# A nanobody against a class IC cytochrome c

The binder covers a largely hydrophobic patch on a class IC cytochrome c from Alphaproteobacteria, formed by two helical stretches and their neighbouring loops.

Target: MYNFYKILIFVLLLFSNASYADDSAKGKLVAEGICSICHGINGIASSAGNSALVPNLIAQNKLYLIEKLNSYKNGKIEHHQMSLIAQMLSDDDIKNVAEWYSSIEIDIITEIEPLDY

Starting nanobody: EVQLVESGGGLVQPGGSLRLSCAASGFTYGDYLMAWFRQAPGKEREGVSGISSIGGVTYYADSVKGRFTISSDNAKNTVYLQMNSLRPEDTAVYYCARFEPDYDSGNDYSVKEYWGKGTLVTVSS

Here is the predicted structure of the unmutated complex.
């Protein structure tokens, strides 16, 4: 009985992971087609982030991305380009692309090479 | 200079079909998004459908999904919008637009955008 419960939990976790992987894969397709033109496929804007007009999206909070895109789509926030782009996205597109960019993991590299004396 | 010319608008009865065309010229080679927008009298312009040069990925507003189909003919540099099951609410001026990335690394610029003059679609009995 205890082993069956562990097996059931493991199976449920596998289904949950497959669902997120499917959302991320669909989100990658949305990003490749429209978002990457400006924001990059990994959410690193062109010119290495030198553009103050095009933010990086890499590893951004999923709910923040969804809320921002919905705000453009419904006119709560106006931006001459993102408002137009967001209007072409379905609710599923918004969810999926937010999963894609938010699922990218980043790490901090703080190692400094020692000076030789 | 990029030029976009729309055609195919007209008067149609509800439930009817129209096919819009957008012929593009003067563009540079590279990635782009081509899209249709529409504006009804007294309303703000809204997005309808888009098609990306990358993989031919298509996008549809929720209000037209399942009724409209966007496609491209790269040999003719033309994008099409097949509009089926038209409703009076689809009455608008339809604009073709093209978006291109600005790869100039020395500028604070993001995206170049180009617009056609529009074609009128009227859905009425």
């Amino acid at each position: 009985m205890y082993n069956f419960y562990k097996i059931l939990i493991f199976v449920l976790l596998l289904f949950s992971n497959a669902s997120y992987a499917d959302d991320s894969a669909k989100g990658k397709l949305v990003a490749e087609g429209i978002c990457s033109i400006c924001h990059g496929i990994n959410g690193i804007a062109s010119s290495a982030g030198n553009s103050a007009l095009v933010p990086n999206l890499i590893a951004q909070n999923k709910l923040y991305l969804i809320e921002k895109l919905n705000s453009y789509k419904n006119g709560k926030i106006e931006h001459h380009q993102m408002s137009l782009i967001a209007q072409m996205l379905s609710d599923d597109d918004i969810k999926n692309v937010a999963e894609w960019y938010s699922s990218i993991e980043i790490d901090i590299i703080t190692e400094i090479e020692p000076l030789d004396y | 200079e990029v030029q976009l010319v729309e055609s195919g608008g007209g008067l149609v009865q509800p439930g009817g079909s129209l096919r819009l065309s957008c012929a593009a010229s003067g563009f540079t080679y590279g990635d782009y998004l081509m899209a249709w927008f529409r504006q009804a009298p007294g309303k703000e312009r809204e997005g309808v459908s888009g098609i990306s040069s990358i993989g031919g990925v298509t996008y549809y507003a929720d209000s037209v999904k399942g009724r409209f189909t966007i496609s491209s003919d790269n040999a003719k540099n033309t994008v099409y919008l097949q509009m089926n099951s038209l409703r009076p609410e689809d009455t608008a001026v339809y604009y073709c637009a093209r978006f291109e990335p600005d790869y100039d690394s020395g500028n604070d610029y993001s995206v170049k955008e180009y617009w056609g003059k529009g074609t009128l679609v009227t859905v009425s009995s």

Numbering runs sequentially along each chain, rather than by an antibody scheme. All structures and binding effects here are computed, not measured, and may be mistaken.

At the start, binder Leu33 and Tyr59 rest on target Ile34, while binder Phe37, Phe99 and Trp115 gather around target Leu84. Each variant makes its swaps in the best design so far and is compared with it.

## 1. G50E/I54L

Predicted binding is weaker. In the binder's CDR2, Gly50 grazes target Met88 and Ile54 lies against target Glu32; after the swaps, no reliable pose emerges. A carboxylate may be unwelcome beside methionine, but the leucine could also contribute.

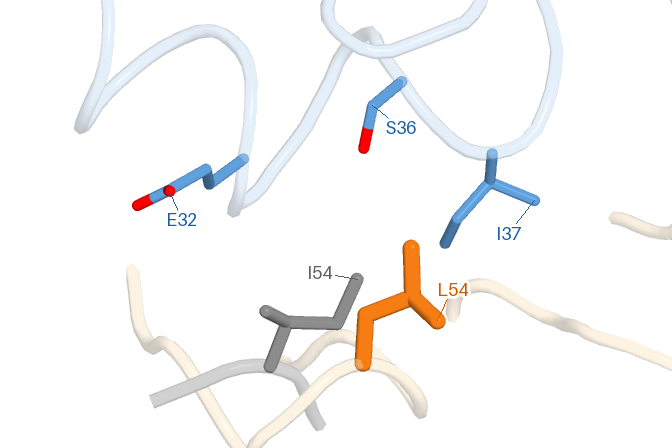
I54L near target Glu32, Ser36 and Ile37, with the old side chain gray, the new one orange and target residues blue. The close-ups each come from a single predicted structure, whose polar contacts are dashed; the text counts only contacts that most of the models share.

## 2. F99W

Expected affinity is essentially unchanged. In CDR3, Phe99 touches target Leu84, whereas tryptophan reaches Ile85 instead, and binder Val111 loses target Gln81. The larger ring seems merely to trade contacts, and is not kept.

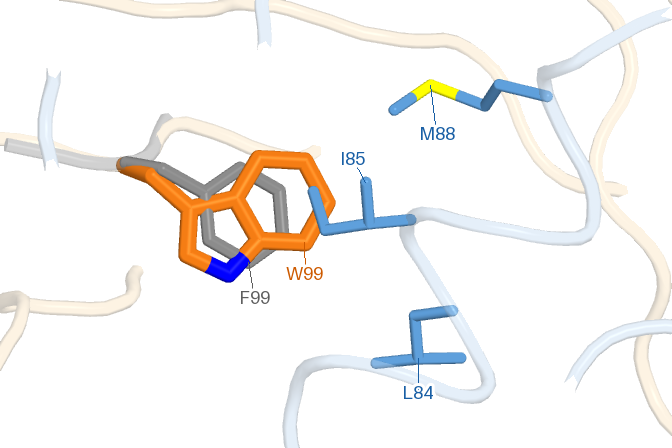
F99W beside target Leu84, Ile85 and Met88.

## 3. S52L/Y59L/P101V/D108I

The predicted effect is strongly negative. In CDR2, Ser52 hydrogen-bonds to the backbone of target Gly33, and Tyr59 to that of Val30 and Ile34. Leucine side chains can do neither. CDR3 also changes at Pro101, against target Ile37, and at the peripheral Asp108. The pose becomes uncertain, and no single swap can be blamed.

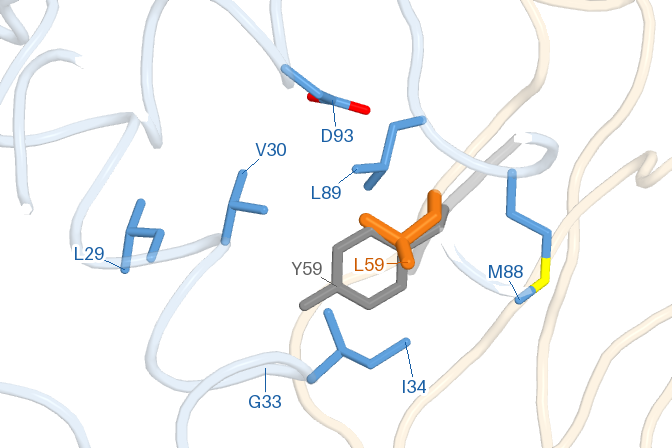
Y59L among target Val30, Gly33, Ile34, Met88 and Leu89.

## 4. L33Q/S52I

This pair is expected to reduce affinity sharply. Glutamine puts a polar amide where CDR1's Leu33 meets target Ile34, and isoleucine removes the hydroxyl that bonds to target Gly33. Either could explain why the binder finds no settled position.

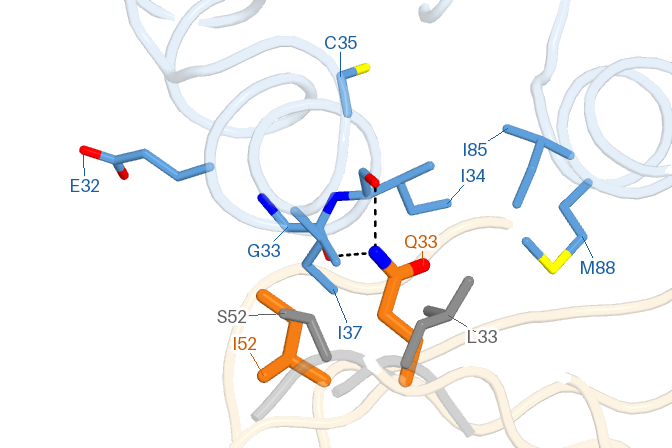
L33Q/S52I near target Gly33, Ile34 and Ile37.

## 5. S52D

On its own, this swap is predicted to impair binding, leaving no dependable pose. Serine can donate a hydrogen bond to the backbone at target Gly33. Aspartate normally cannot, and it brings negative charge near target Glu32. A small, neutral donor appears to suit this spot.

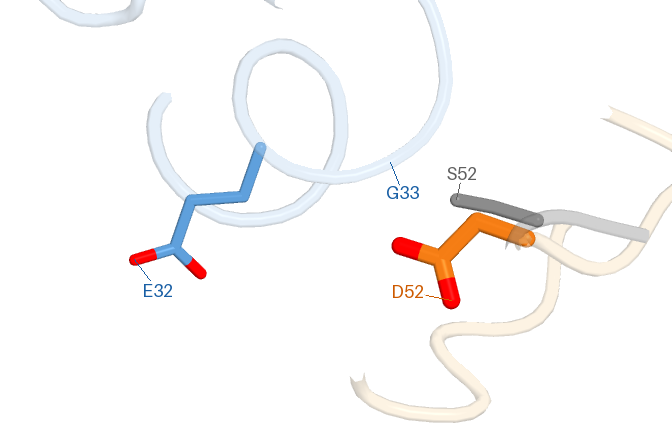
S52D beside target Glu32 and Gly33.

## 6. L33F/G50Q

Predicted binding is much weaker, and the placement is unresolved. Both swaps add bulk: a ring where binder Leu33 touches target Ile34, and a long polar side chain where Gly50 skims target Met88. Crowding is plausible at either site.

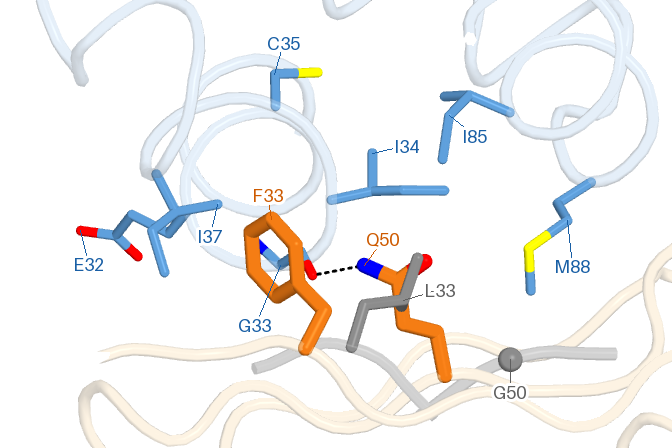
L33F/G50Q near target Ile34, Ile85 and Met88.

## 7. L33F/S105N

The predicted effect is neutral, so neither swap is kept. Binder Phe33 sits on target Ile34 as leucine does, and CDR3 position 105 makes no lasting contact with either side chain. Since the ring is tolerated here, G50Q is the likelier cause of the loss in variant 6.

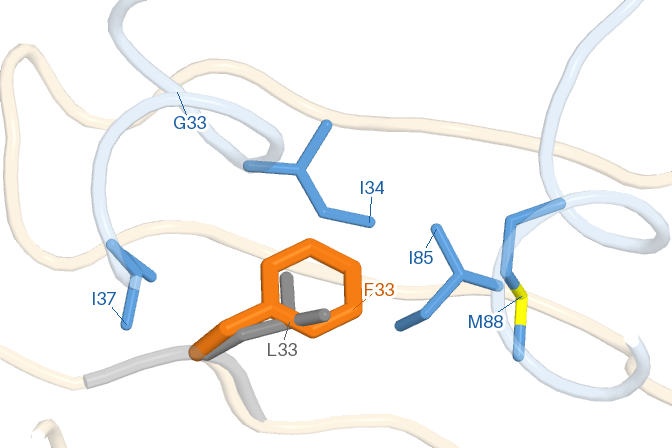
L33F beside target Ile34, Ile37 and Met88.

## 8. S52F/S105R/S110G/E113Q

Together, these swaps are expected to reduce affinity greatly. Phenylalanine replaces the small serine bonded to target Gly33. The other three positions have little or no contact: binder Ser110 brushes target Gln81, and Glu113 brushes His80 and Leu84. With no credible pose to inspect, S52F is only the leading suspect.

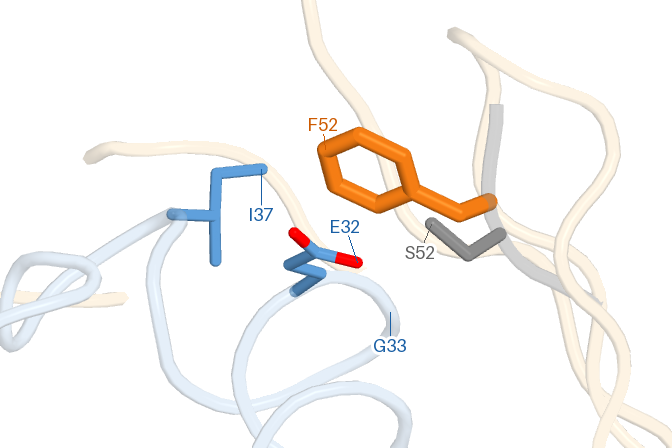
S52F near target Glu32, Gly33 and Ile37.

## 9. S52K/S110R

Binding is predicted to be far weaker. Two long, positive side chains replace binder serines beside target Gly33 and Gln81, and the complex is no longer well defined. Lysine might seem a match for nearby target Glu32, but it probably fits poorly where serine sits close against the backbone.

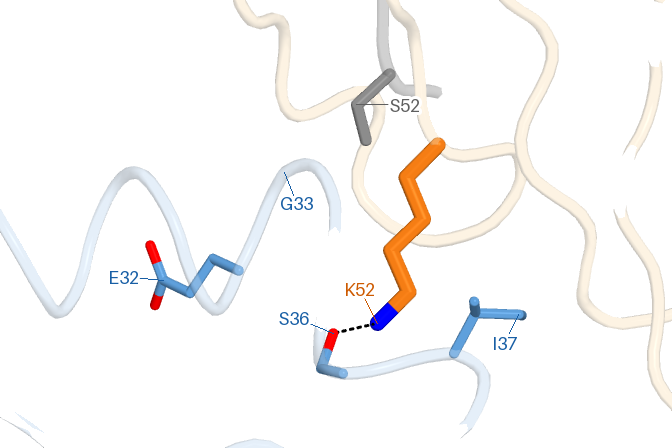
S52K near target Glu32, Gly33 and Ser36.

## 10. F99L

This swap is expected to enhance affinity, and the variant becomes the best design so far. Binder Leu99 lies against target Leu84 just as phenylalanine does, so the contacts do not explain the gain. A smaller, flexible hydrophobe may settle more easily here.

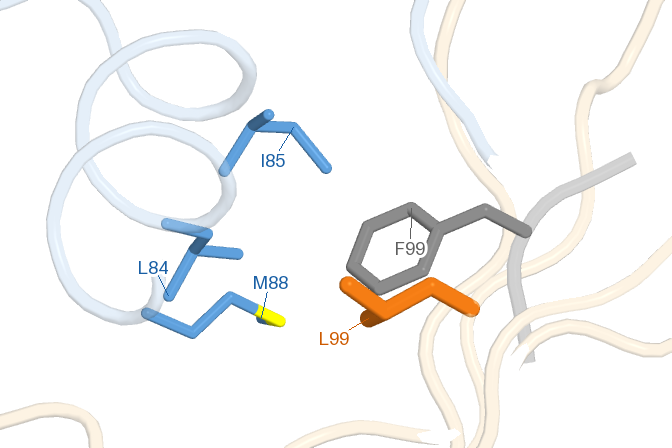
F99L beside target Leu84, Ile85 and Met88.

## 11. Y103S/Y109H

Predicted binding hardly moves. In CDR3, Ser103 lacks the tyrosine's hydrogen bond to the backbone of target Ile37, and His109 gives up target Leu53 for a faint touch on Gln81. Binder Leu99 also loses target Leu84. A new hydrogen bond from binder Glu113 to target Gln81 may compensate. Neither swap is carried forward.

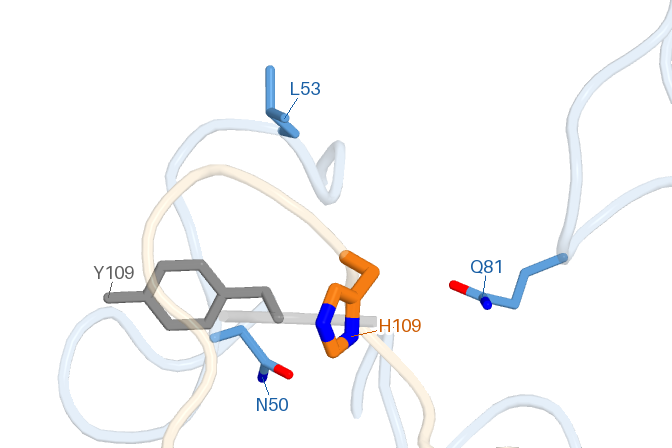
Y109H near target Asn50, Leu53 and Gln81.

## 12. L33R/S52A

The pair is predicted to impair binding severely, with no trustworthy pose. Arginine brings charge to where binder Leu33 now touches both Ile34 and Met88 of the target. Alanine stays small but cannot replace serine's bond to target Gly33. Either change could be costly.

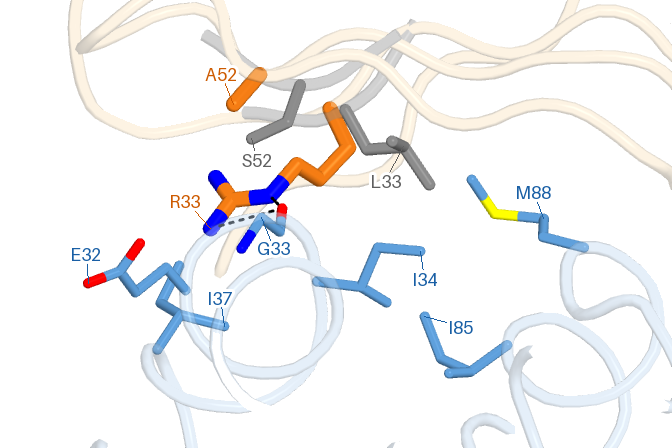
L33R/S52A near target Gly33, Ile34 and Met88.

## 13. L33Q/G50W

Expected affinity falls steeply. The binder again trades a hydrophobic contact at position 33 for an amide, while the largest side chain replaces Gly50 next to target Met88. How it would dock is unclear; poor chemical matching and crowding may both contribute.

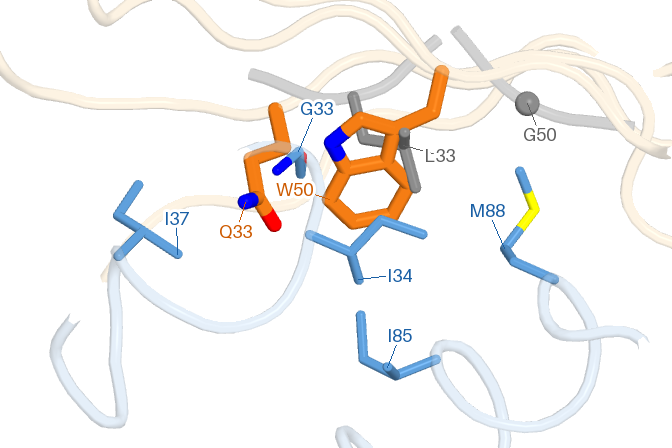
L33Q/G50W near target Ile34, Ile85 and Met88.

## 14. Y59K/V111N

The predicted effect is negligible, and the swaps are dropped. Binder Lys59 loses tyrosine's backbone hydrogen bonds but still lies along target Ile34 and Met88, adding a salt bridge to Asp93. Binder Asn111 hydrogen-bonds to target Gln81, which valine only touches, and reaches Cys38. These gains seem to offset the losses, which include contacts with target Ile37.

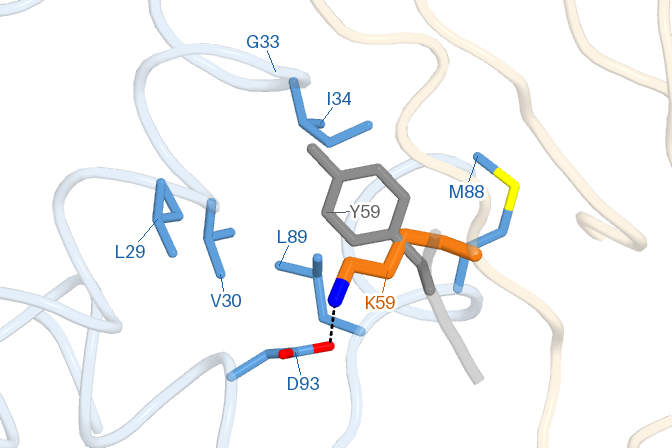
Y59K among target Ile34, Met88 and Asp93.

## 15. G50F/S52Y/Y103F/Y109H

The predicted effect is large and negative. Rings replace the small CDR2 residues facing target Met88 and Gly33. In CDR3, Phe103 lacks the hydroxyl available to target Ile37, and histidine replaces the tyrosine on target Leu53. No convincing pose remains. Because variant 11 tolerates changes at both CDR3 positions, the CDR2 swaps are the more probable cause.

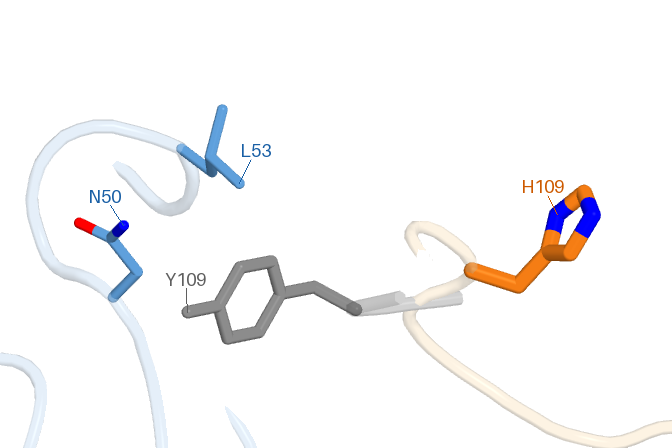
Y109H near target Asn50 and Leu53, with the variant laid onto the earlier design's pose.

## 16. L99R/S110V

These swaps are expected to reduce affinity markedly, and the pose is indeterminate. Arginine puts a charge against target Leu84, where leucine, phenylalanine and tryptophan are all accommodated nearby. That mismatch is a reasonable explanation, though valine at the binder's light contact with target Gln81 cannot be excluded.

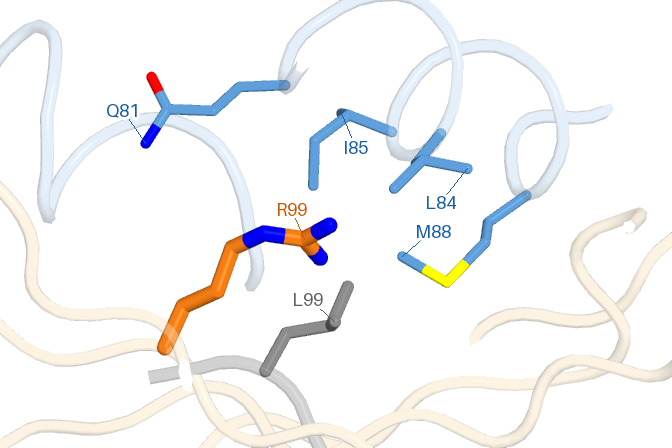
L99R near target Leu84, Ile85 and Met88.

## 17. V57I/D108A

Predicted binding is stronger, and both swaps enter the best design so far. In CDR2, Val57 touches only target Gly33, while the longer isoleucine also reaches Leu29 and Glu32. Binder Tyr59 gains a hydrogen bond to the Gly33 backbone. Ala108 grazes target Leu53, where aspartate has no stable contact. Wider packing and the removal of a charge could both help.

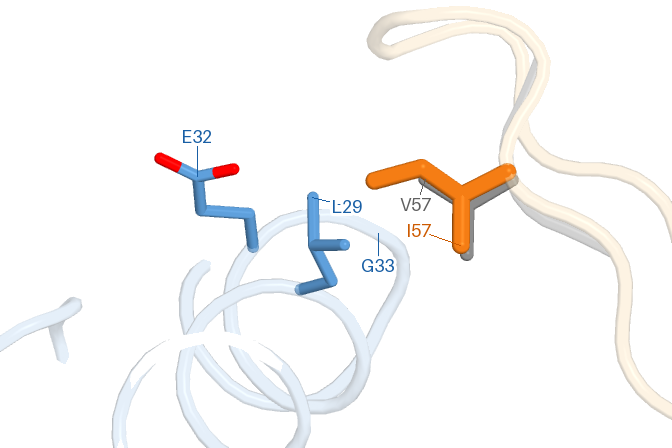
V57I beside target Leu29, Glu32 and Gly33.

## 18. D31P/I57S/L99F/V111T

This combination is predicted to improve binding and is carried forward. In CDR1, Pro31 skims target Ile37 as aspartate does. Ser57 retains only target Glu32, the restored Phe99 spans Leu84 and Ile85, and Thr111 lets go of Gln81.

The pose also shifts. Binder Leu33 exchanges target Met88 for Ile37, Ser52 leaves target Gly33, and Tyr59 gains hydrogen bonds to target Asp93 and the Met88 backbone. The benefit may lie in this reseating, which would explain why undoing earlier swaps is affordable, but no one swap can take the credit.

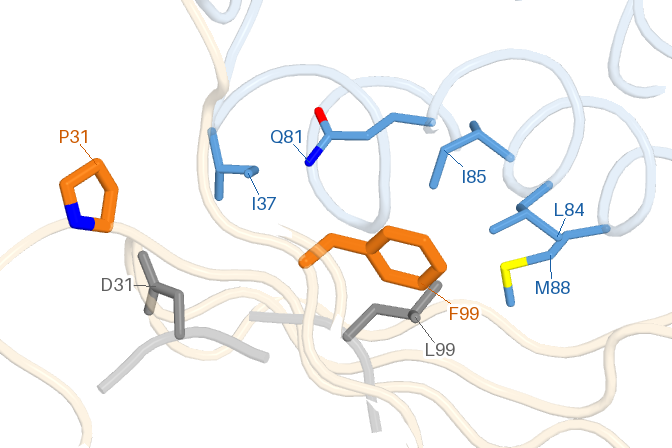
L99F/D31P near target Ile37, Leu84 and Ile85.

## What the target asks of a binder

Variant 18 is the best overall, differing from the start by D31P/V57S/D108A/V111T. Its predicted binding is much stronger, although the modelled interface is only moderately certain.

Final nanobody: EVQLVESGGGLVQPGGSLRLSCAASGFTYGPYLMAWFRQAPGKEREGVSGISSIGGSTYYADSVKGRFTISSDNAKNTVYLQMNSLRPEDTAVYYCARFEPDYDSGNAYSTKEYWGKGTLVTVSS

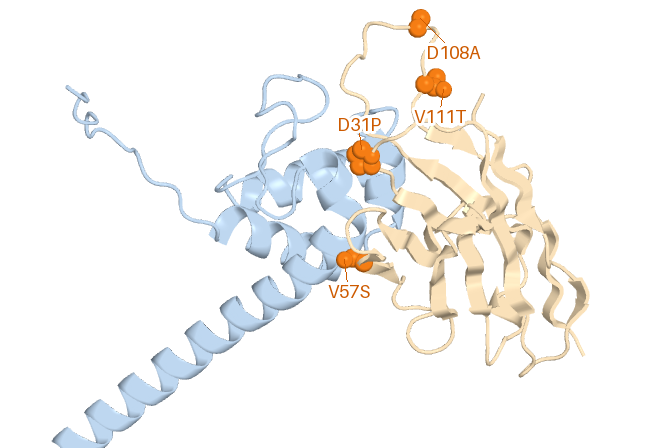
The whole final complex, with the target pale blue, the binder pale orange and side chains that differ from the start as orange spheres.

The predictions favor hydrophobic cover for target Ile34, Ile37, Leu84, Ile85 and Met88. Binder positions 33 and 99 supply it with leucine or phenylalanine, supported by Ala35, Phe37, Ile54, Pro101 and Trp115. Position 59 suits a long side chain with a polar tip, such as tyrosine, that can lie across target Met88 and reach Asp93.

Around this core, the model favors hydrogen-bonding partners: binder Asp102 for target His80, Glu113 for Gln81, Tyr103 for Ser46 and Arg45 for Gln87.

The predictions argue against polar or charged residues at binder position 33 and arginine at 99, though these appear only in combinations. They also favor keeping Gly50 and Ser52, since every variant that alters either has weaker predicted binding. Only S52D is tested alone, however, and Ser52 loses its contact in the final pose, so that preference may depend on how the binder sits.